Nanobody substitutions against a Streptomyces peptidoglycan-binding domain

An aspartate on a helix, followed directly by a phenylalanine, marks this site on a peptidoglycan-binding domain-containing protein from Streptomyces. All structures and binding effects described here were computed, not measured.

Target: MLDSNDHRYSRATALWQLFLQAQGYYDGSIDCDFGPQTTAATAAFQRDFHLEDDGSAGPATLSVADDFLGDEGNNRDIGVYGQVAWIEIFRRVNGVYYGWINGAWRSASYTSSAGCA

Starting nanobody: QVQLVESGGGSVQAGGSLRLSCAASGTDIRIYLAGWFRQAPGKEREGVAALFVPHDITYYADSVKGRFTVSLDNAKNTVYLQMNSLKPEDTALYYCAASSKPSRYHLAPYPYDYWGQGTQVTVSA

Folding the sequences together gives this model.
């Protein structure tokens, strides 16, 4: 669960912002802040997929988002089908997810926002 | 490779019903979108109904909401379009389409990479 109350300031929020940006819902900075702009972008994604548009990235919302991810087959890189292109912005190394956050590969974290804008 | 074959087209009077079928073969490829499009002479091909397959989410053009229903029978690899309360304006060549990639653009033709040959639907006044 990610929203304005749960893990609001986190690199997990940054990975979600990267996904929303790849889909064209979010054009803000990758600031790791689940603020009003990220909430609105989350709700827009939810509406397009007939989910409850509460602006909260819960299990149902993340399950739909997972359909847009794919392995590159090199045991590391994960791409996203974006608006018109395949974009390699995620990695998974030893069970840990990473995102290309502000010029570096940074691990997902529900508690840390280090590396954010 | 996926091959799509439409059937069920024909002529009906206004107010009537038809059910179109789209049988898919060669389906070792995962399908994320299935949709129905139509094209009347002199007009652009337009999205009618679509299904985001992994979550069974349906989409309809405003002109057909409440009258048309899209559904999938996974056991038969067949997508259906139930068309009720047909109007002369529904007259068109109807195409089945599918995409092996997910997309938010469910009723636009460009995400779809597999297309059937089309089946004619004619609705007389």
């Amino acid at each position: 669960m990610l929203d304005s109350n749960d893990h609001r300031y986190s690199r997990a929020t940054a990975l979600w912002q990267l996904f929303l940006q790849a889909q064209g819902y979010y054009d803000g900075s990758i600031d790791c802040d689940f603020g009003p702009q990220t909430t609105a972008a989350t709700a827009a994604f939810q509406r397009d997929f007939h989910l409850e548009d509460d602006g909260s990235a819960g299990p149902a919302t993340l399950s739909v988002a997972d359909d847009f991810l794919g392995d590159e087959g090199n045991n590391r890189d994960i791409g996203v089908y974006g608006q018109v292109a395949w974009i390699e912005i995620f990695r998974r190394v030893n069970g840990v997810y990473y995102g290309w956050i502000n010029g570096a590969w940074r691990s997902a974290s529900y508690t840390s926002s280090a590396g954010c804008a | 490779q996926v091959q799509l074959v439409e059937s069920g087209g024909g002529s009906v009077q206004a107010g009537g019903s038809l059910r179109l079928s789209c049988a898919a073969s060669g389906t070792d490829i995962r399908i994320y979108l299935a949709g129905w499009f139509r094209q009347a002479p002199g007009k652009e091909r337009e999205g009618v109904a679509a299904l985001f397959v992994p979550h069974d989410i349906t989409y309809y053009a405003d002109s057909v909401k409440g009258r048309f229903t899209v559904s999938l029978d996974n056991a038969k690899n067949t997508v259906y379009l139930q068309m009720n309360s047909l109007k002369p304006e529904d007259t068109a060549l109807y195409y089945c389409a599918a995409s092996s990639k997910p997309s938010r653009y469910h009723l636009a033709p460009y995400p779809y990479d597999y297309w059937g040959q089309g089946t004619q639907v004619t609705v007389s006044a």

That aspartate is the target's D67. The site also includes its helical residues Q23, D48, F49, S63, V64 and F68, and loop residues G24, Y25, H50 and Y81 to A85. Numbering is sequential along each chain, not by an antibody scheme. Every substitution was in the nanobody, and each variant was compared with the parent, the best design up to that point.

Variant 1. P102W and S103Y changed CDR3, where the proline rested against the target's F68 and Y81 and the serine grazed F49 and F68. The pair was predicted to impair binding severely. No reliable binding mode emerged. Tryptophan may have fitted poorly in place of the compact, rigid proline, though neither change was isolated.

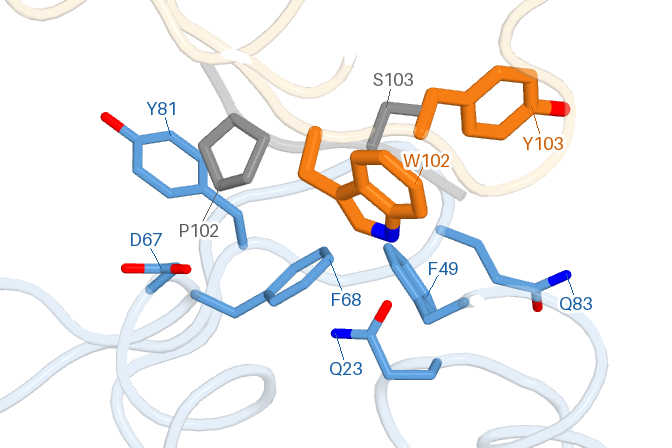
P102W and S103Y overlaid on the parent's pose near target F49, F68 and Y81, with old side chains gray, new ones orange and target residues blue. The close-ups each come from a single predicted structure, whose polar contacts are dashed; the discussion ignores those that don't recur across predictions.

Variant 2. Y59E in CDR2 accompanied R104E and Y105D in CDR3. Y59 hydrogen-bonded to the target's D48 backbone and lay against H50, while Y105 bonded to Q83. R104 formed a salt bridge with target D48, hydrogen-bonded to Y25 and the Q23 backbone, and touched Y25 and F49. The set was predicted to be very harmful. The complex could not be modelled confidently, plausibly because the added acids repelled D48.

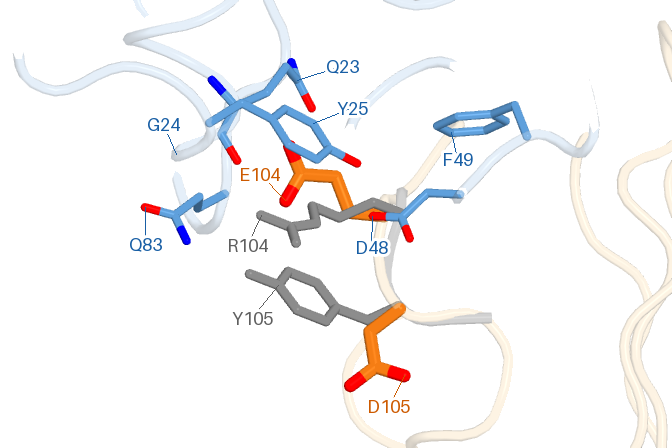
R104E and Y105D overlaid on the parent's pose near target Y25, D48 and Q83.

Variant 3. Y59L replaced the tyrosine at target D48 and H50, and K101F replaced a CDR3 lysine lying against Y81. Together they were predicted to be harmless, with no gain, and the parent stayed. L59 kept the H50 contact without the hydrogen bond, and F101 still met Y81, suggesting that nonpolar contact could suffice at both positions.

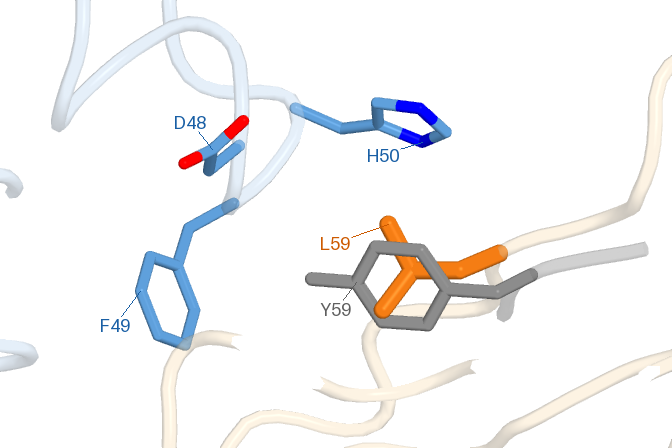
Y59L beside target D48, F49 and H50.

Variant 4. P102E and S103D put acids in place of the proline on target F68 and Y81 and its loosely contacting neighbor. A large loss of binding was predicted, and placement was uncertain. Carboxylates probably suited neither the aromatic surface nor the nearby D67.

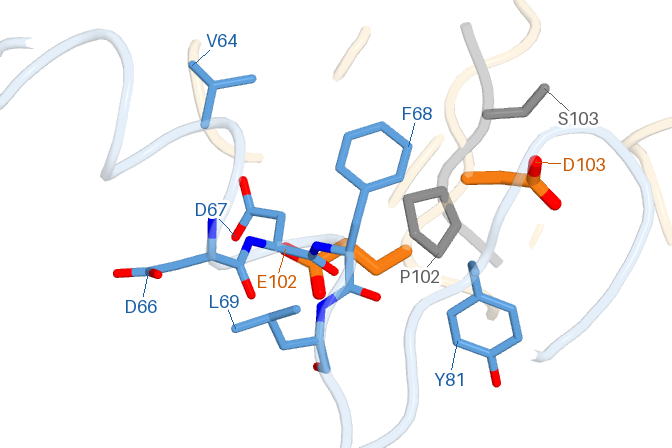
P102E and S103D overlaid on the parent's pose near target D67, F68 and Y81.

Variant 5. Y59T, S103L and H106I replaced the tyrosine at target D48 and H50, the serine skimming F49 and F68, and a CDR3 histidine against F49. They were predicted to impair binding greatly. With no dependable pose, the contacts offered no explanation.

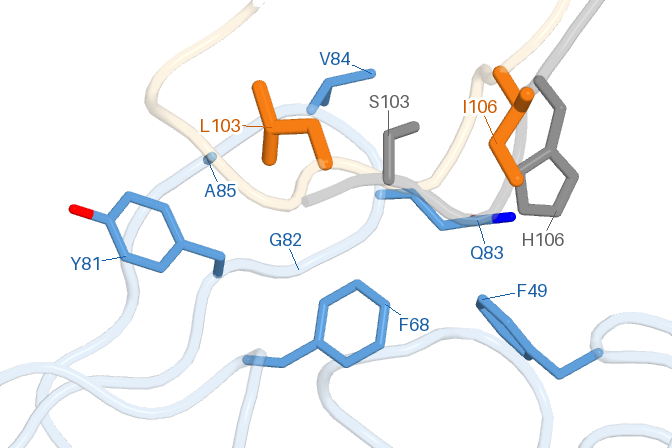
S103L and H106I near target F49, F68 and Q83.

Variant 6. H55Y and Y59V both altered CDR2. H55 touched the target's S63 and V64 and hydrogen-bonded to D67, while Y59 met D48 and H50. This combination was predicted to be strongly harmful and gave no convincing complex. Tyrosine may have been too long to reproduce the histidine's bond, although valine could also have contributed.

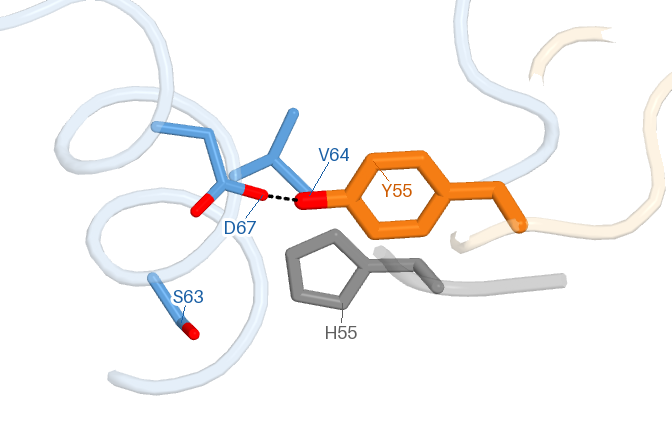
H55Y beside target S63, V64 and D67.

Variant 7. F52Y added a hydroxyl to a CDR2 ring lying against the target's F49, D67 and F68, and A108R changed a CDR3 residue with no persistent contact. The pair was predicted to improve binding and became the parent. Y52 stayed on F49 and hydrogen-bonded to D67, while the salt bridge from CDR1's R30 to D67 disappeared. The new bond was the likelier source of the gain, since R108 made no lasting contact.

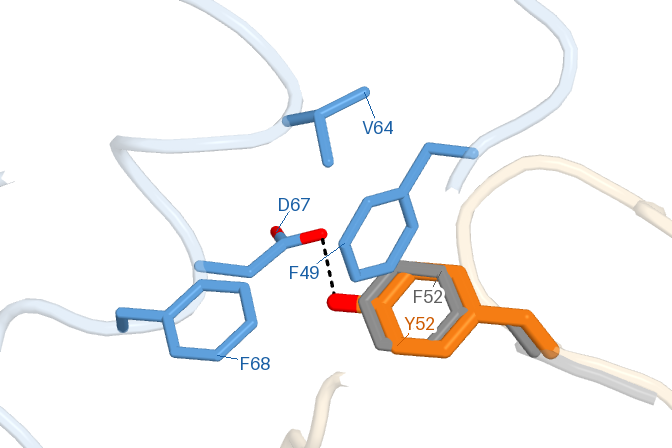
F52Y among target F49, V64, D67 and F68.

Variant 8. Y52L removed the ring on target F49 and its bond to D67, and P102V replaced the proline, then touching D67, F68 and Y81. Binding was predicted to be greatly impaired, with no trustworthy pose. Both replacements were hydrophobic, so nonpolar character alone was apparently not enough.

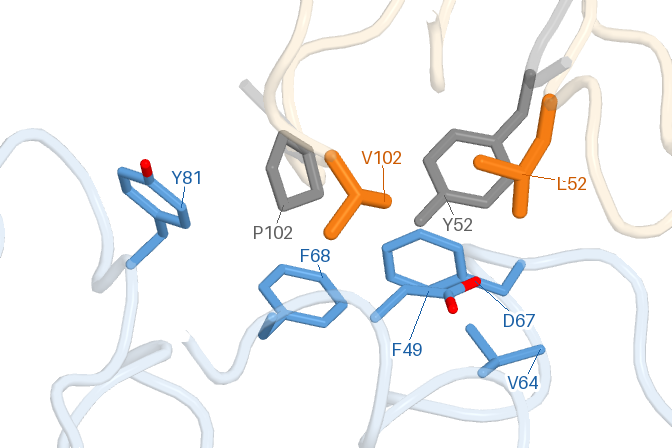
P102V and Y52L near target F49, D67, F68 and Y81.

Variant 9. K101R, S103Y and H106Q changed the lysine on target Y81, the serine grazing F49 and F68, and the histidine on F49. The trio was predicted to be helpful and was carried forward. R101 kept Y81 and hydrogen-bonded to the G82 backbone, while Y103 lay against Q83 and bonded to its backbone. Q106 only brushed D48 and F49, and Y105 lost its bond to Q83. A better grip on this target loop probably outweighed those losses. The result also made P102W the likelier problem in variant 1.

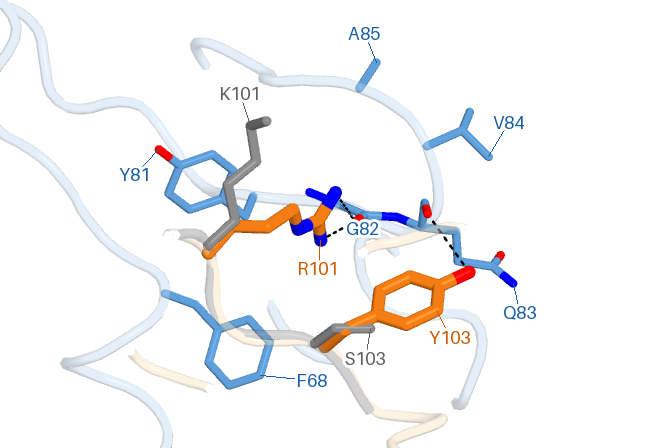
K101R and S103Y beside target Y81, G82 and Q83.

Variant 10. Y59F removed the hydroxyl from the tyrosine at target D48 and H50, and P102G removed the ring on F68 and Y81. These were predicted to be very harmful. F59 scarcely reached D48, and G102 traded the aromatic contacts for a backbone hydrogen bond with D67. Neighboring contacts shifted, and R101 lost its bond to G82. Since variant 3 had tolerated losing Y59's hydrogen bond, a loosened CDR3 seemed the likelier cause.

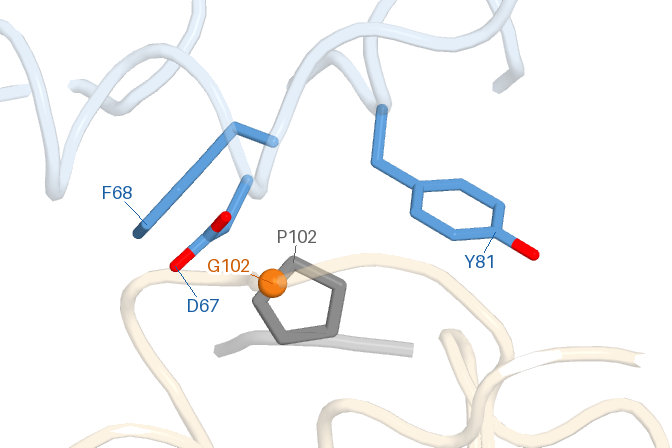
P102G beside target D67, F68 and Y81.

Variant 11. Y103W replaced the tyrosine bonded to the target's Q83 backbone. R104K replaced the arginine that paired with D48 and hydrogen-bonded to Y25 and the backbones of Q23 and G24. The variant was predicted to impair binding. W103 touched Q83 without bonding. K104 lay against Y25 and F49 but kept only the Q23 bond, suggesting that positive charge could not replace arginine's broad hydrogen-bonding head.

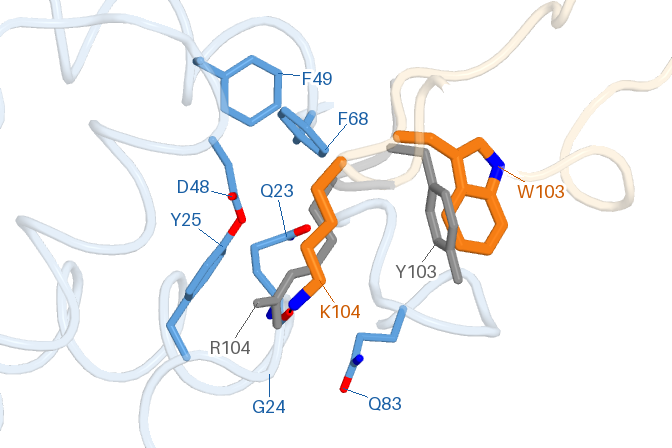
R104K and Y103W near target Q23, G24, Y25, D48 and Q83.

Variant 12. A34L changed a CDR1 residue without steady target contact, and Y110F changed a CDR3 tyrosine by then resting on target V84. They were predicted to improve binding, giving a new parent. F110 stayed on V84 and L34 remained off the interface, so the contacts did not explain the gain.

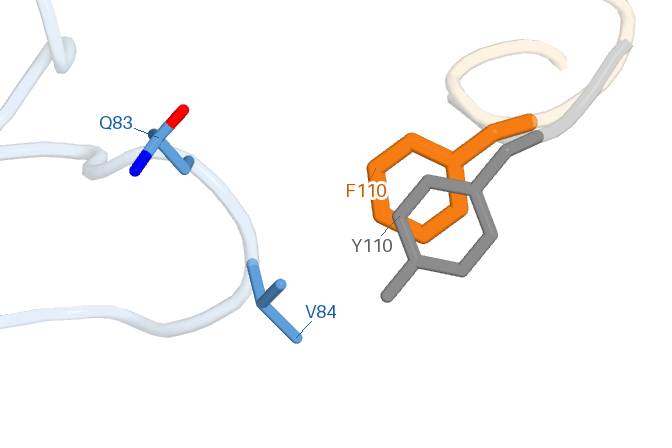
Y110F beside target Q83 and V84.

Variant 13. Y52A cut back the tyrosine on target F49 and D67, and Y103R replaced the one on Q83. The pair was predicted to be severely harmful, leaving the binding mode unresolved. Losing both aromatic rings and the hydroxyl directed at D67 was a plausible cause.

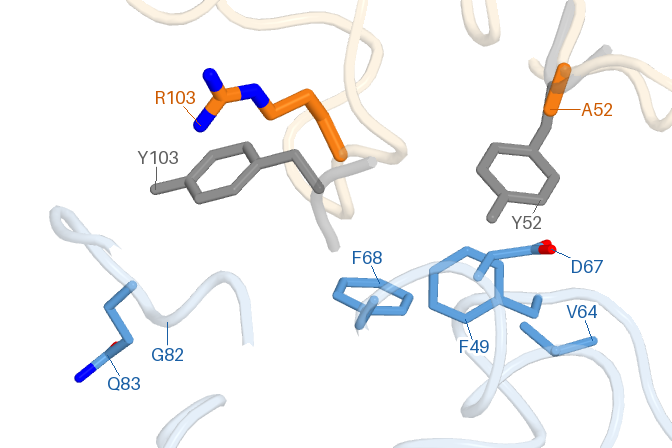
Y52A and Y103R overlaid on the parent's pose near target F49, D67 and Q83.

Variant 14. Y52F removed the hydroxyl bonded to target D67, and R101F replaced the arginine at Y81 and G82. These were predicted to impair binding sharply. F52 and F101 still touched F49 and Y81, respectively, but both hydrogen bonds were gone. R30 regained its salt bridge with D67, which apparently could not compensate.

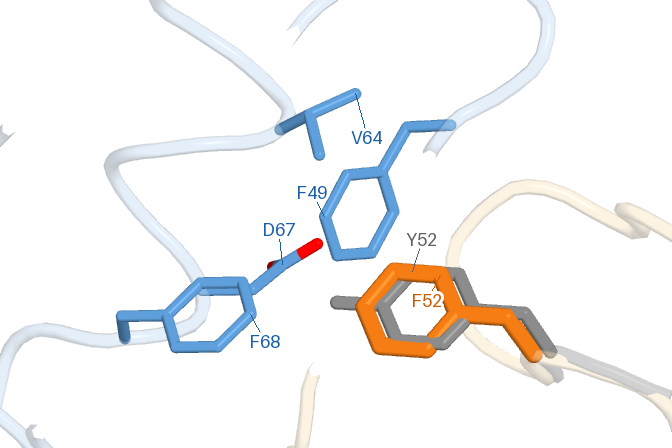
Y52F among target F49, V64, D67 and F68.

Variant 15. H55F, P102F and F110R replaced the histidine at target S63, V64 and D67, the proline on F68 and Y81, and the ring on V84. They were predicted to be highly harmful, and no credible pose was found. Phenylalanine could supply neither histidine's hydrogen bond nor proline's backbone constraint, but the individual effects remained unknown.

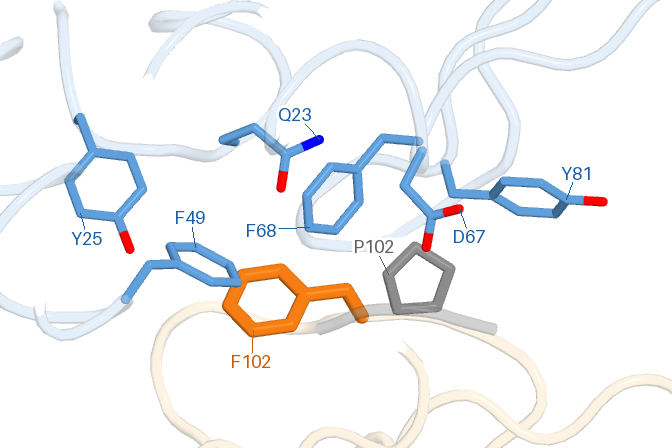
P102F near target F49, D67, F68 and Y81.

Variant 16. Y32R replaced a CDR1 tyrosine against target D67, and H55D replaced the histidine bonded to that same aspartate. Binding was predicted to suffer greatly, and the pose was uncertain. D55 probably set like charges together where a hydrogen-bond donor had been.

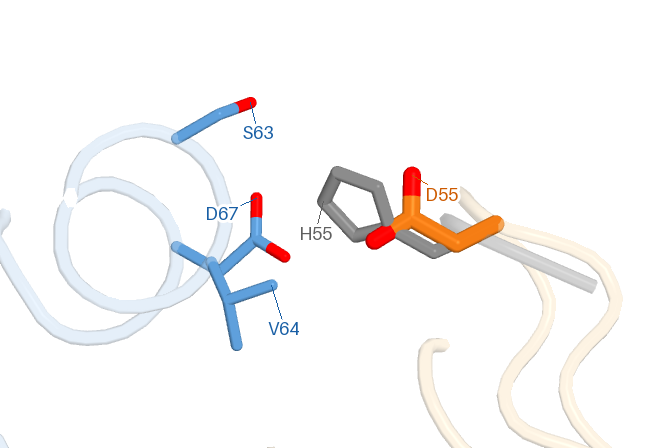
H55D overlaid on the parent's pose near target S63, V64 and D67.

Variant 17. Y52Q replaced the tyrosine on target F49 and D67, and R101S shortened the residue reaching Y81 and G82. The changes were predicted to impair binding heavily, without a reliable pose. Both new side chains could form hydrogen bonds, but likely lacked the necessary reach and packing surface.

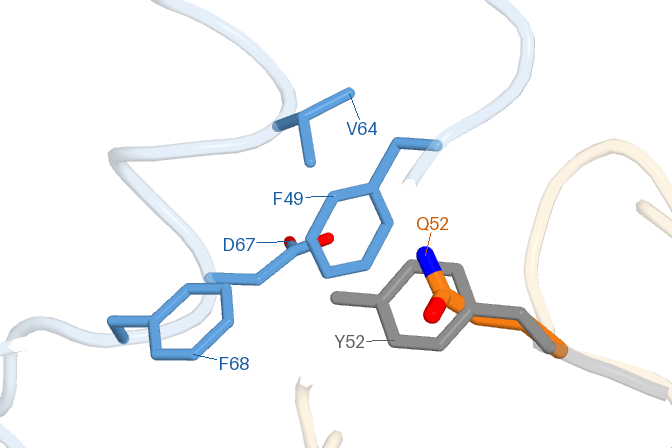
Y52Q overlaid on the parent's pose near target F49, D67 and F68.

Variant 18. L33A in CDR1 and S99A in CDR3 changed residues with no sustained target contact. They were predicted to be helpful and were kept. Neither alanine engaged the target, but R30 recovered its salt bridge with D67 and R101 gained a bond to the V84 backbone, while Y103 lost its bond to Q83. The effect was presumably indirect, through loop positioning.

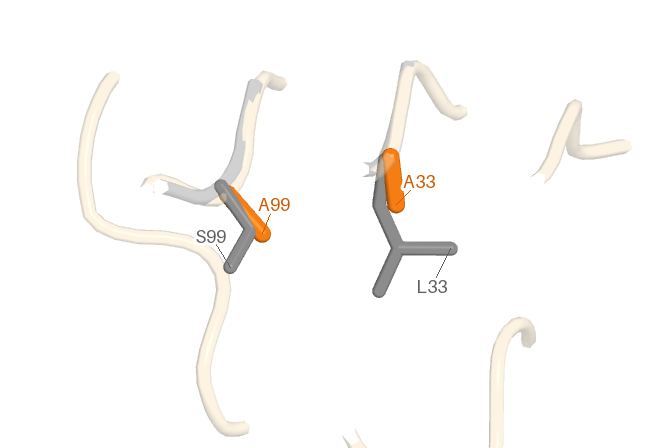
L33A and S99A, with no target residue close enough to be drawn.

Variant 18 was the best design overall, with a confidently modelled interface and much better predicted binding than the start. It carried L33A, A34L, F52Y, S99A, K101R, S103Y, H106Q, A108R and Y110F.

Final nanobody: QVQLVESGGGSVQAGGSLRLSCAASGTDIRIYALGWFRQAPGKEREGVAALYVPHDITYYADSVKGRFTVSLDNAKNTVYLQMNSLKPEDTALYYCAAASRPYRYQLRPFPYDYWGQGTQVTVSA

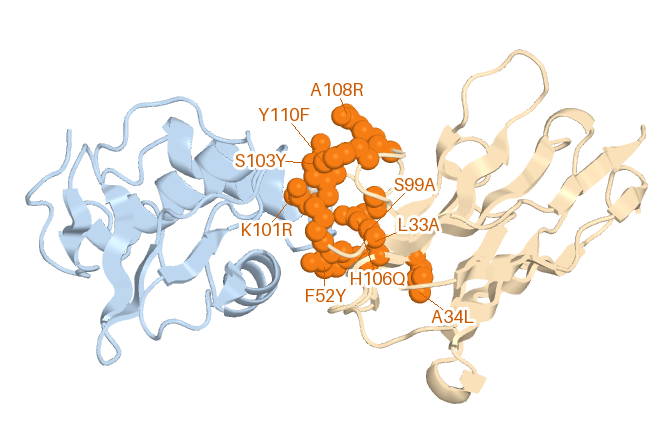
The final complex, with the target pale blue, the nanobody pale orange and side chains that differ from the start as orange spheres.

The predictions favor surrounding the target's D67 with hydrogen-bond donors, notably the nanobody's H55 and Y52, whose ring also covers F49. R30, Y32 and P54 complete that cluster, and nanobody residues 57 to 59 meet target H50. In CDR3 they favor proline at 102 against F68 and Y81, arginine at 101 reaching the backbone of the Y81 to V84 loop, tyrosine at 103 against Q83, and arginine at 104 linking D48 with Q23, G24 and Y25.

They disfavor acids facing D48 or D67, nonaromatic residues at 52, and replacing H55, P102 or R104, as every such variant had poorer predicted binding. Because substitutions always came in groups, these preferences remain inferences about individual positions.